The target was cis-3-chloroacrylic acid dehalogenase from Mycobacteriaceae: MPVYQCYSPRGLLTVSAKSKIAQEMTTMYCDATGAPAAWVKVLFHELTVGDCFVAGRPATQSLILGSTRQGRSLETRQAMLRELAQIWTRNSGQPEADLWISIAEVDPTNVMDSGLFIPESGHEHEWFEQNRARLADLGIAV

The starting design was a 63-residue minibinder: SVDMGAARRESQRLVKEAQKIFKEFEKIMKKYGGKMSKKELKKNKKDYKKKMQPLYSKIFDMW

The predicted pose of the binder on its target:
Amino acid sequence: MPVYQCYSPRGLLTVSAKSKIAQEMTTMYCDATGAPAAWVKVLFHELTVGDCFVAGRPATQSLILGSTRQGRSLETRQAMLRELAQIWTRNSGQPEADLWISIAEVDPTNVMDSGLFIPESGHEHEWFEQNRARLADLGIAV
Amino acid sequence: SVDMGAARRESQRLVKEAQKIFKEFEKIMKKYGGKMSKKELKKNKKDYKKKMQPLYSKIFDMW
């Protein structure tokens, strides 16, 4: 259920680089968690002069504000952080020194995606049967 | 170290097993569902749910 909000200086990333970053972030999350690709959203926001400050001074830094459901192990969360840094640096040319990354843990009961809440524990079967057609439209065939 | 693909492979295995059970149930209901008594329909749906619920629970614990 992650959203990756990527803030970068204008001109750092081409449309092609954004596409590669989004694909690699999606693959990384699916590999690390087993979640379907449809759960992953990636947004890009470009920063211009006056939009970014570090230590109270103008700066040209990138930020990745990510999320994951609660309950991922520390090992998994830190592996995801390392992979996000590698994905960004190899596709942007920006060094890690200019990159800030966080992963916020999310209570999945506070999320609605495509009009769906998560199933209640013990009621997953009814949930899948009720939503089978919609899930298939999202590329989730169970 | 960490095998970054292990969770994806396990999720795919569970999903494939769930799909297999669903398709088998779908075949049974398509071929025989209109010929079953109310009691037989209830039993078939109960047996299907009994097989599927543990798989769906495991899948959502990962997702």
């Amino acid at each position: 259920m992650p959203v990756y909000q990527c803030y970068s200086p204008r001109g750092l990333l081409t449309v092609s680089a954004k596409s590669k970053i989004a694909q690699e972030m999606t693959t990384m999350y699916c590999d690390a968690t087993g979640a379907p690709a449809a759960w992953v959203k990636v947004l890009f926001h470009e920063l211009t002069v006056g939009d970014c400050f570090v230590a109270g001074r103008p700066a040209t830094q990138s930020l990745i504000l990510g999320s994951t459901r609660q309950g991922r192990s520390l090992e998994t969360r830190q592996a995801m952080l390392r992979e996000l840094a590698q994905i960004w640096t190899r596709n942007s040319g920006q060094p890690e020194a200019d990159l800030w990354i966080s992963i916020a843990e999310v209570d999945p009961t506070n999320v609605m995606d495509s009009g769906l809440f998560i199933p209640e524990s013990g009621h997953e079967h009814e949930w899948f049967e009720q939503n089978r057609a919609r899930l298939a439209d999202l590329g989730i065939a169970v | 170290s960490v095998d970054m693909g292990a969770a994806r492979r396990e999720s795919q295995r569970l999903v494939k097993e769930a799909q297999k059970i669903f398709k088998e149930f779908e075949k049974i209901m398509k071929k025989y569902g209109g010929k079953m008594s109310k009691k037989e329909l209830k039993k078939n749906k109960k047996d299907y749910k009994k097989k599927m619920q543990p798989l769906y629970s495991k899948i959502f614990d990962m997702w």

The site had two main parts. The binder's N-terminal loop and first helix lay along target Met28 to Gly34, while its second helix faced target Glu124 to Arg132, and its terminal Trp63 sat between these regions. Each step mutated the baseline, meaning the best design so far. All structures and outcomes were computed, and none was measured experimentally.

## Step 1: Positions 5 and 57

Binder Gly5 and Ser57 were both changed to Lys. They had only grazed target Asp31 and Glu124, respectively. With these mutations applied, predicted binding went down.

Lys5 rested against target Asp31, and Lys57 met Glu124 and hydrogen-bonded to Ser121, but binder Met4 lost target Ala32. Placing positive charges beside acidic residues was not enough, perhaps because the N-terminal loop was disturbed.

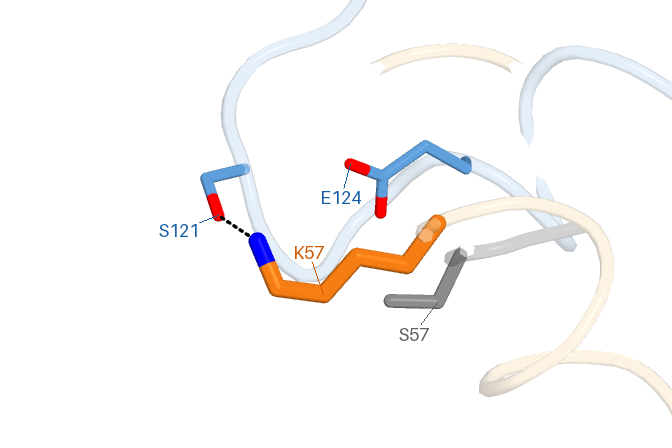
Binder Ser57 to Lys near target Ser121 and Glu124, with the old side chain gray, the new one orange and target residues blue. These views use one predicted model apiece and draw its polar contacts as dashes; the text goes by what most predictions agree on, which may be fewer bonds.

## Step 2: Position 53

Binder Gln53, which hydrogen-bonded to target Glu124 and the backbone of Glu124 and His125, became His. The variant was predicted to bind about as well as the baseline, which was retained.

His53 merely brushed target Gly122 and His125. The lost hydrogen bonds may have been worth little, or been offset by new contacts, including a backbone hydrogen bond between binder Gly5 and target Asp31.

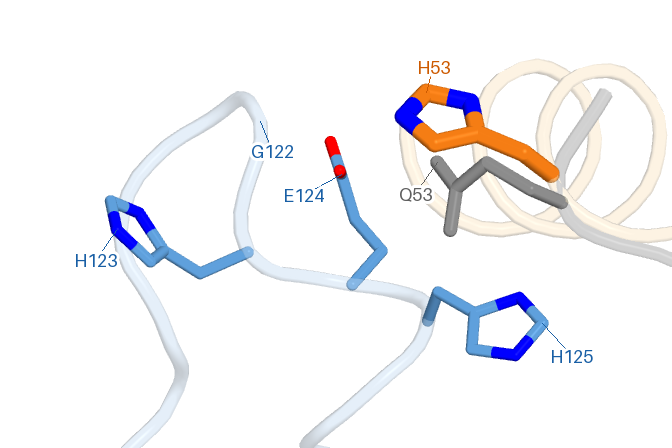
Binder Gln53 to His beside target Gly122 to His125.

## Step 3: Positions 19 and 22

The first helix received Gln19 to Phe and Phe22 to Leu. Gln19 had hydrogen-bonded to the backbone of target Ala141 and touched Val142, while Phe22 lay against Arg132. Introduced into the baseline, the pair produced a loss in predicted binding.

Leu22 still reached target Arg132, but Phe19 found no stable partner. Losing either the polar amide at 19 or the aromatic ring at 22 could have been responsible.

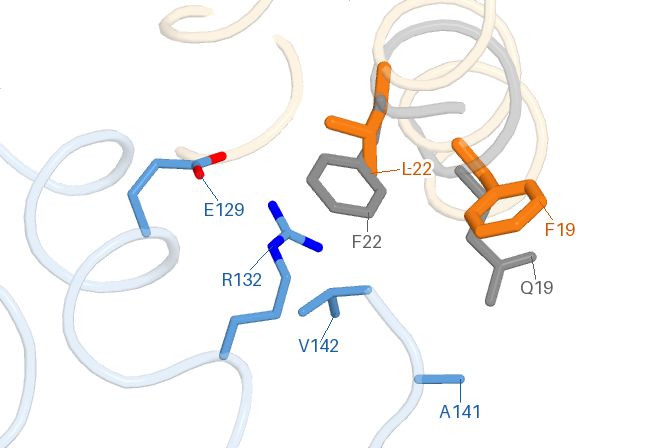
Binder Gln19 to Phe and Phe22 to Leu near target Arg132, Ala141 and Val142.

## Step 4: Position 19

Binder Gln19, the neighbor of target Ala141 and Val142, was changed to Glu. The model placed this variant on par with the baseline, and it was not kept.

Glu19 remained against target Val142 without the hydrogen bond to Ala141, which binder Val15 now touched. That bond appeared dispensable when a similarly shaped side chain remained.

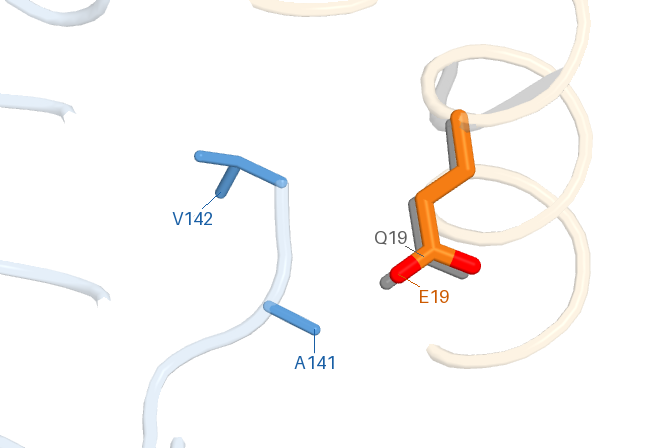
Binder Gln19 to Glu beside target Ala141 and Val142.

## Step 5: Positions 8 and 49

Binder Arg8 became Leu and Lys49 became Tyr. They had formed salt bridges with target Asp31 and Glu126, respectively, and also touched Cys30 and His125. When both mutations were applied, computed binding fell.

Leu8 still met target Asp31 and Tyr49 met His125, but neither could pair with a negative charge. The missing salt bridges were the likely cause, although their separate contributions were unresolved.

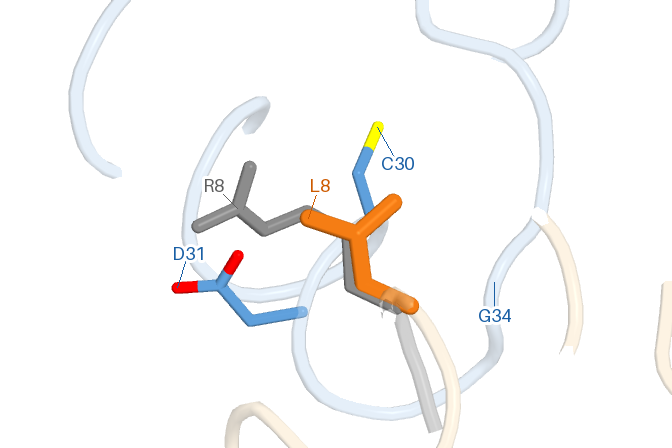
Binder Arg8 to Leu near target Cys30, Asp31 and Gly34.

## Step 6: Position 7

Binder Ala7, which sat against target Thr33, was enlarged to Val. This variant was a worse predicted binder than the baseline.

Val7 touched target Ala32 as well as Thr33, so the contacts did not explain the decline. A branched side chain may have crowded the spot, and valine also favors helices less than alanine does.

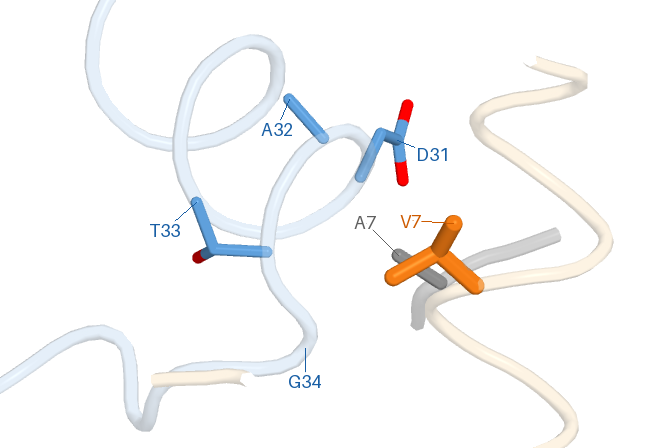
Binder Ala7 to Val beside target Asp31 to Gly34.

## Step 7: Positions 53 and 56

Binder Gln53 to His, at the contact with target Glu124 and His125, was combined with Tyr56 to Ser. Tyr56 had lain against target Glu124, His125, Phe128 and Val142 and hydrogen-bonded to Arg132. Together, the mutations produced a large loss in predicted binding.

The binder could no longer be placed reliably on the target. Since His53 alone had been tolerated, removal of the broad tyrosine ring was the probable cause.

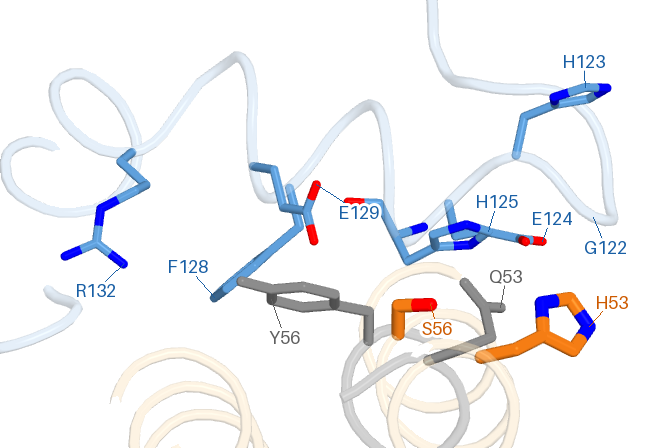
Binder Gln53 to His and Tyr56 to Ser near target Glu124, His125, Phe128 and Arg132.

## Step 8: Position 60

Binder Phe60 was changed to Met. It had touched target Pro119, and its backbone hydrogen-bonded to Arg69. The prediction was a better binder, and Met60 entered the baseline.

Met60 kept both interactions and added target Ile118, Glu124 and Phe128, while the backbone of binder Asp61 also engaged Arg69. The flexible, nonpolar chain probably followed this surface more closely than a rigid ring could.

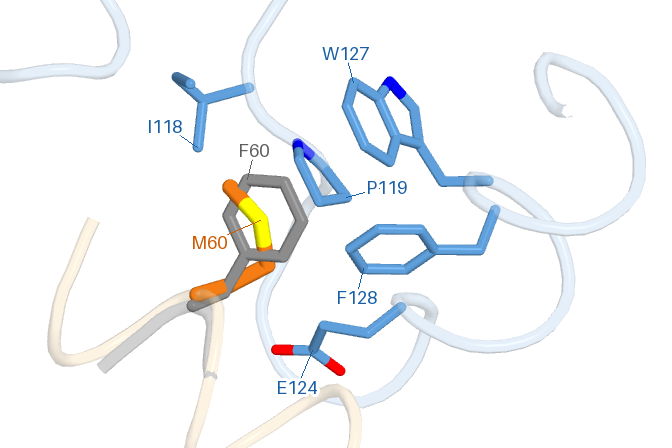
Binder Phe60 to Met among target Ile118, Pro119, Glu124 and Phe128.

## Step 9: Positions 11 and 63

Binder Ser11 became Thr and Trp63 became Met. Both had hydrogen-bonded to the backbone of target Gly34, and Trp63 also contacted Ala35, Pro36, Trp39, Phe128, Ile140 and Val142. With these mutations, predicted binding dropped sharply.

Both bonds to target Gly34 disappeared, and Met63 fell short of Phe128, Ile140 and Val142. The large indole ring had presumably tied the two parts of the site together, though Thr11 may have shared in the loss.

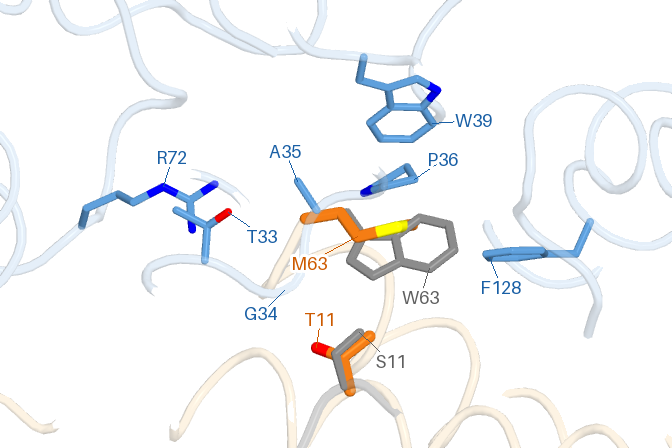
Binder Ser11 to Thr and Trp63 to Met near target Gly34, Pro36, Trp39 and Phe128.

## Step 10: Position 22

Binder Phe22, lying against target Arg132, was changed to Tyr. The variant was predicted to bind better and became the baseline.

Tyr22 kept the same partner and made no hydrogen bond to the target, so its own contacts did not explain the gain. A small adjustment of the pose may have helped, since binder Arg8 and Tyr56 gained hydrogen bonds to the backbone of target Asp31 and Val142, respectively. Binder Met60, however, lost target Ile118, and Trp63 lost its backbone bond to Arg72.

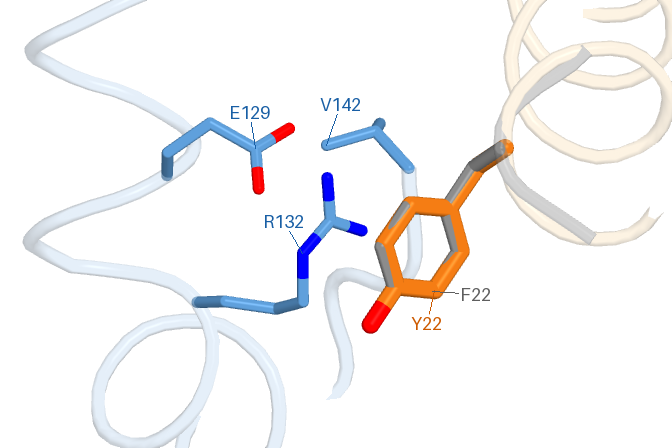
Binder Phe22 to Tyr near target Glu129, Arg132 and Val142.

## Step 11: Position 5

Binder Gly5, whose backbone by now hydrogen-bonded to that of target Asp31, became His. Introduced into the baseline, this mutation produced a large loss in computed binding.

His5 hardly reached target Asp31, and the backbone bonds from binder positions 5 and 8 both vanished. Glycine probably allowed a close approach or loop shape that larger residues hindered, consistent with the earlier Lys5 variant.

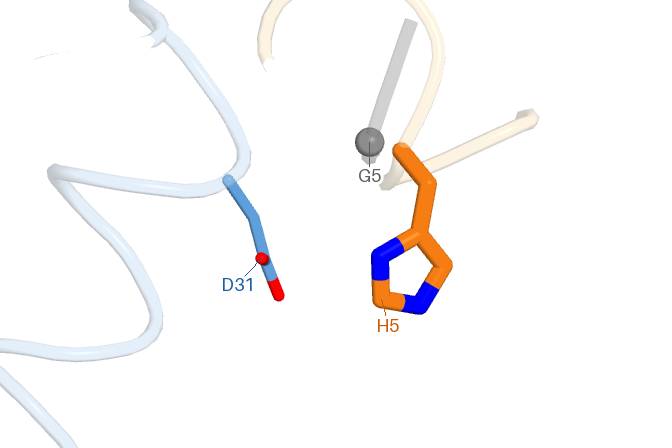
Binder Gly5 to His beside target Asp31.

## Step 12: Positions 4 and 56

Binder Met4, which touched target Met28 and Ala32, became Tyr, and Tyr56, which spanned target Glu124, His125, Phe128, Arg132 and Val142, became Ala. The modelled result was a far poorer binder than the baseline.

Tyr4 gave up target Met28 but reached Ala79 and Glu83. Ala56 lost the hydrogen bonds to target Arg132 and Val142. The resemblance to step 7 pointed toward position 56, without clearing Tyr4.

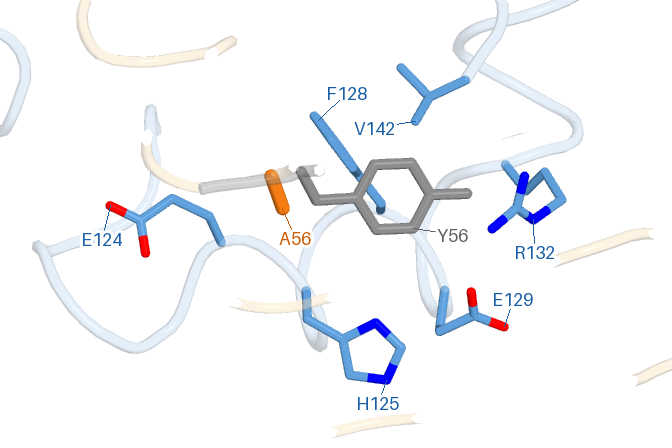
Binder Tyr56 to Ala near target Glu124, His125, Phe128, Arg132 and Val142.

## Step 13: Positions 52 and 62

Binder Met52 became Ser and Met62 became Leu. Met52 had rested against target His125, and the backbone of Met62 hydrogen-bonded to Arg72. With the pair applied, predicted binding went up, and both mutations joined the baseline.

Ser52 hydrogen-bonded to target His125, and the Leu62 backbone engaged Arg69 as well as Arg72. Binder Trp63 regained its bond to Arg72, while Met60 lost its bond to Arg69. A polar partner for the histidine or a better-seated C-terminus could have explained the gain.

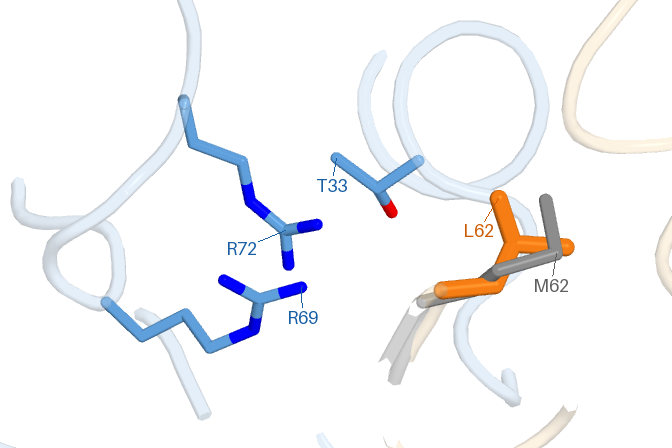
Binder Met62 to Leu near target Thr33, Arg69 and Arg72.

## Step 14: Position 4

Binder Met4, in contact with target Met28 and Ala32, was shortened to Ala. This variant was a much worse predicted binder than the baseline.

Ala4 only skimmed target Asp31 and Ala32, and binder Arg8 lost its backbone bond to Asp31. Methionine probably anchored the loop by reaching target Met28, which neither Ala nor Tyr had done.

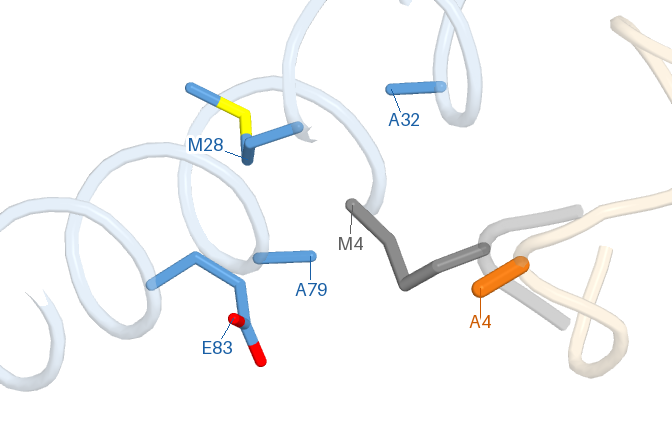
Binder Met4 to Ala near target Met28, Ala32, Ala79 and Glu83.

## Step 15: Positions 18 and 56

Binder Ala18, at the fringe of target Val142, became Glu. Tyr56, with its ring against target Phe128 and its hydrogen bonds to Arg132 and Val142, became Ile. These mutations produced a steep loss in predicted binding.

Glu18 formed a salt bridge with target Arg132 but came close to the similarly charged Glu129. Ile56 still touched Glu124, His125 and Phe128, yet lost Arg132 and Val142. Hydrophobic bulk apparently could not replace tyrosine's reach and hydrogen bonding, although charge repulsion may also have contributed.

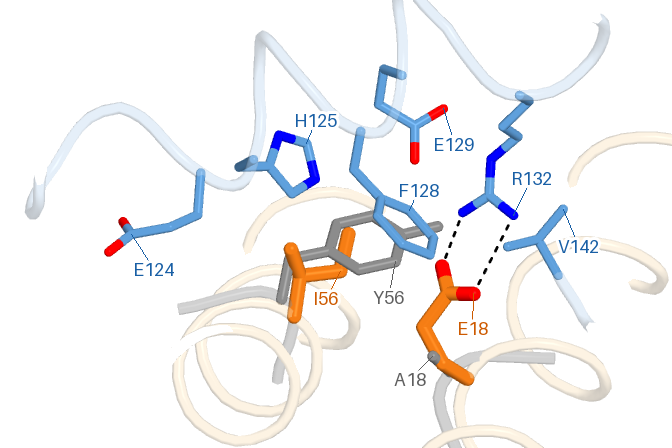
Binder Ala18 to Glu and Tyr56 to Ile near target Phe128, Glu129, Arg132 and Val142.

## Step 16: Positions 19 and 53

Binder Gln19 became Gly and Gln53 became Ser. Gln19 had hydrogen-bonded to target Ala141 and touched Val142, while Gln53 bonded to Glu124 and His125. The prediction was a far poorer binder than the baseline.

Gly19 scarcely met its former partners, and Ser53 touched target His125 without hydrogen bonding. Each position had earlier tolerated a replacement of similar size, so shrinking both may have removed too much contact. Glycine may also have destabilized the first helix.

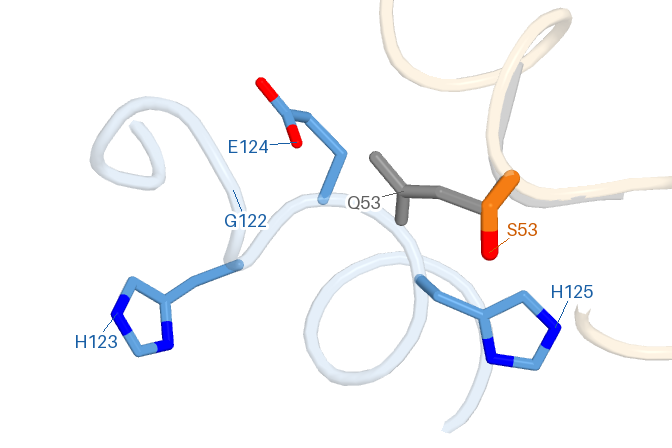
Binder Gln53 to Ser beside target Gly122 to His125.

## The resulting design

The best design carried Phe22 to Tyr, Met52 to Ser, Phe60 to Met and Met62 to Leu. It was predicted to bind far better than the starting design, with a confidently modelled interface.

Its sequence was: SVDMGAARRESQRLVKEAQKIYKEFEKIMKKYGGKMSKKELKKNKKDYKKKSQPLYSKIMDLW

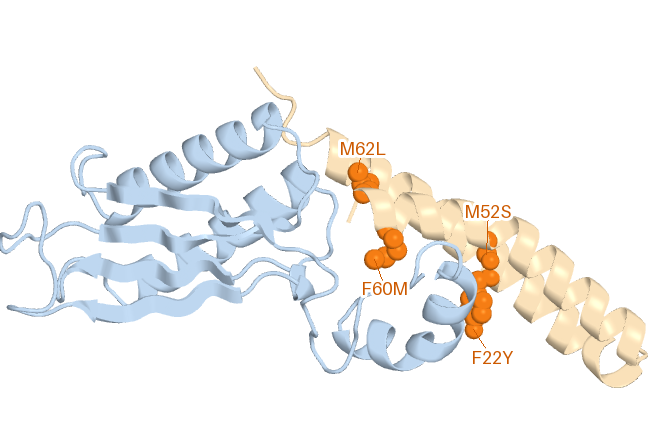
The whole final complex, with the target pale blue, the binder pale orange and the side chains that differ from the start as orange spheres.

The predictions favored large aromatic residues able to hydrogen-bond at binder positions 56 and 63: Tyr between target Phe128, Arg132 and Val142, and Trp reaching from target Gly34 to Phe128 and Ile140. Every variant that replaced either fared far worse, though always alongside another mutation. At the N-terminus, they favored Met4 against target Met28, with small residues, Gly5 and Ala7, beside target Asp31 to Thr33.

Around these anchors, the preferred binder residues were flexible Met60 against target Pro119 and Phe128, Tyr22 against Arg132, and Ser52 and Leu62 as a pair. Evidence from paired mutations also supported keeping Arg8 and Lys49 opposite target Asp31 and Glu126, and Ser11 beside Gly34. Position 19 accepted Gln or Glu, and position 53 Gln or His. The changes to avoid, according to the predictions, were shrinking the anchors, adding bulk at positions 5 and 7, removing both salt bridges, and cutting back positions 19 and 53 together.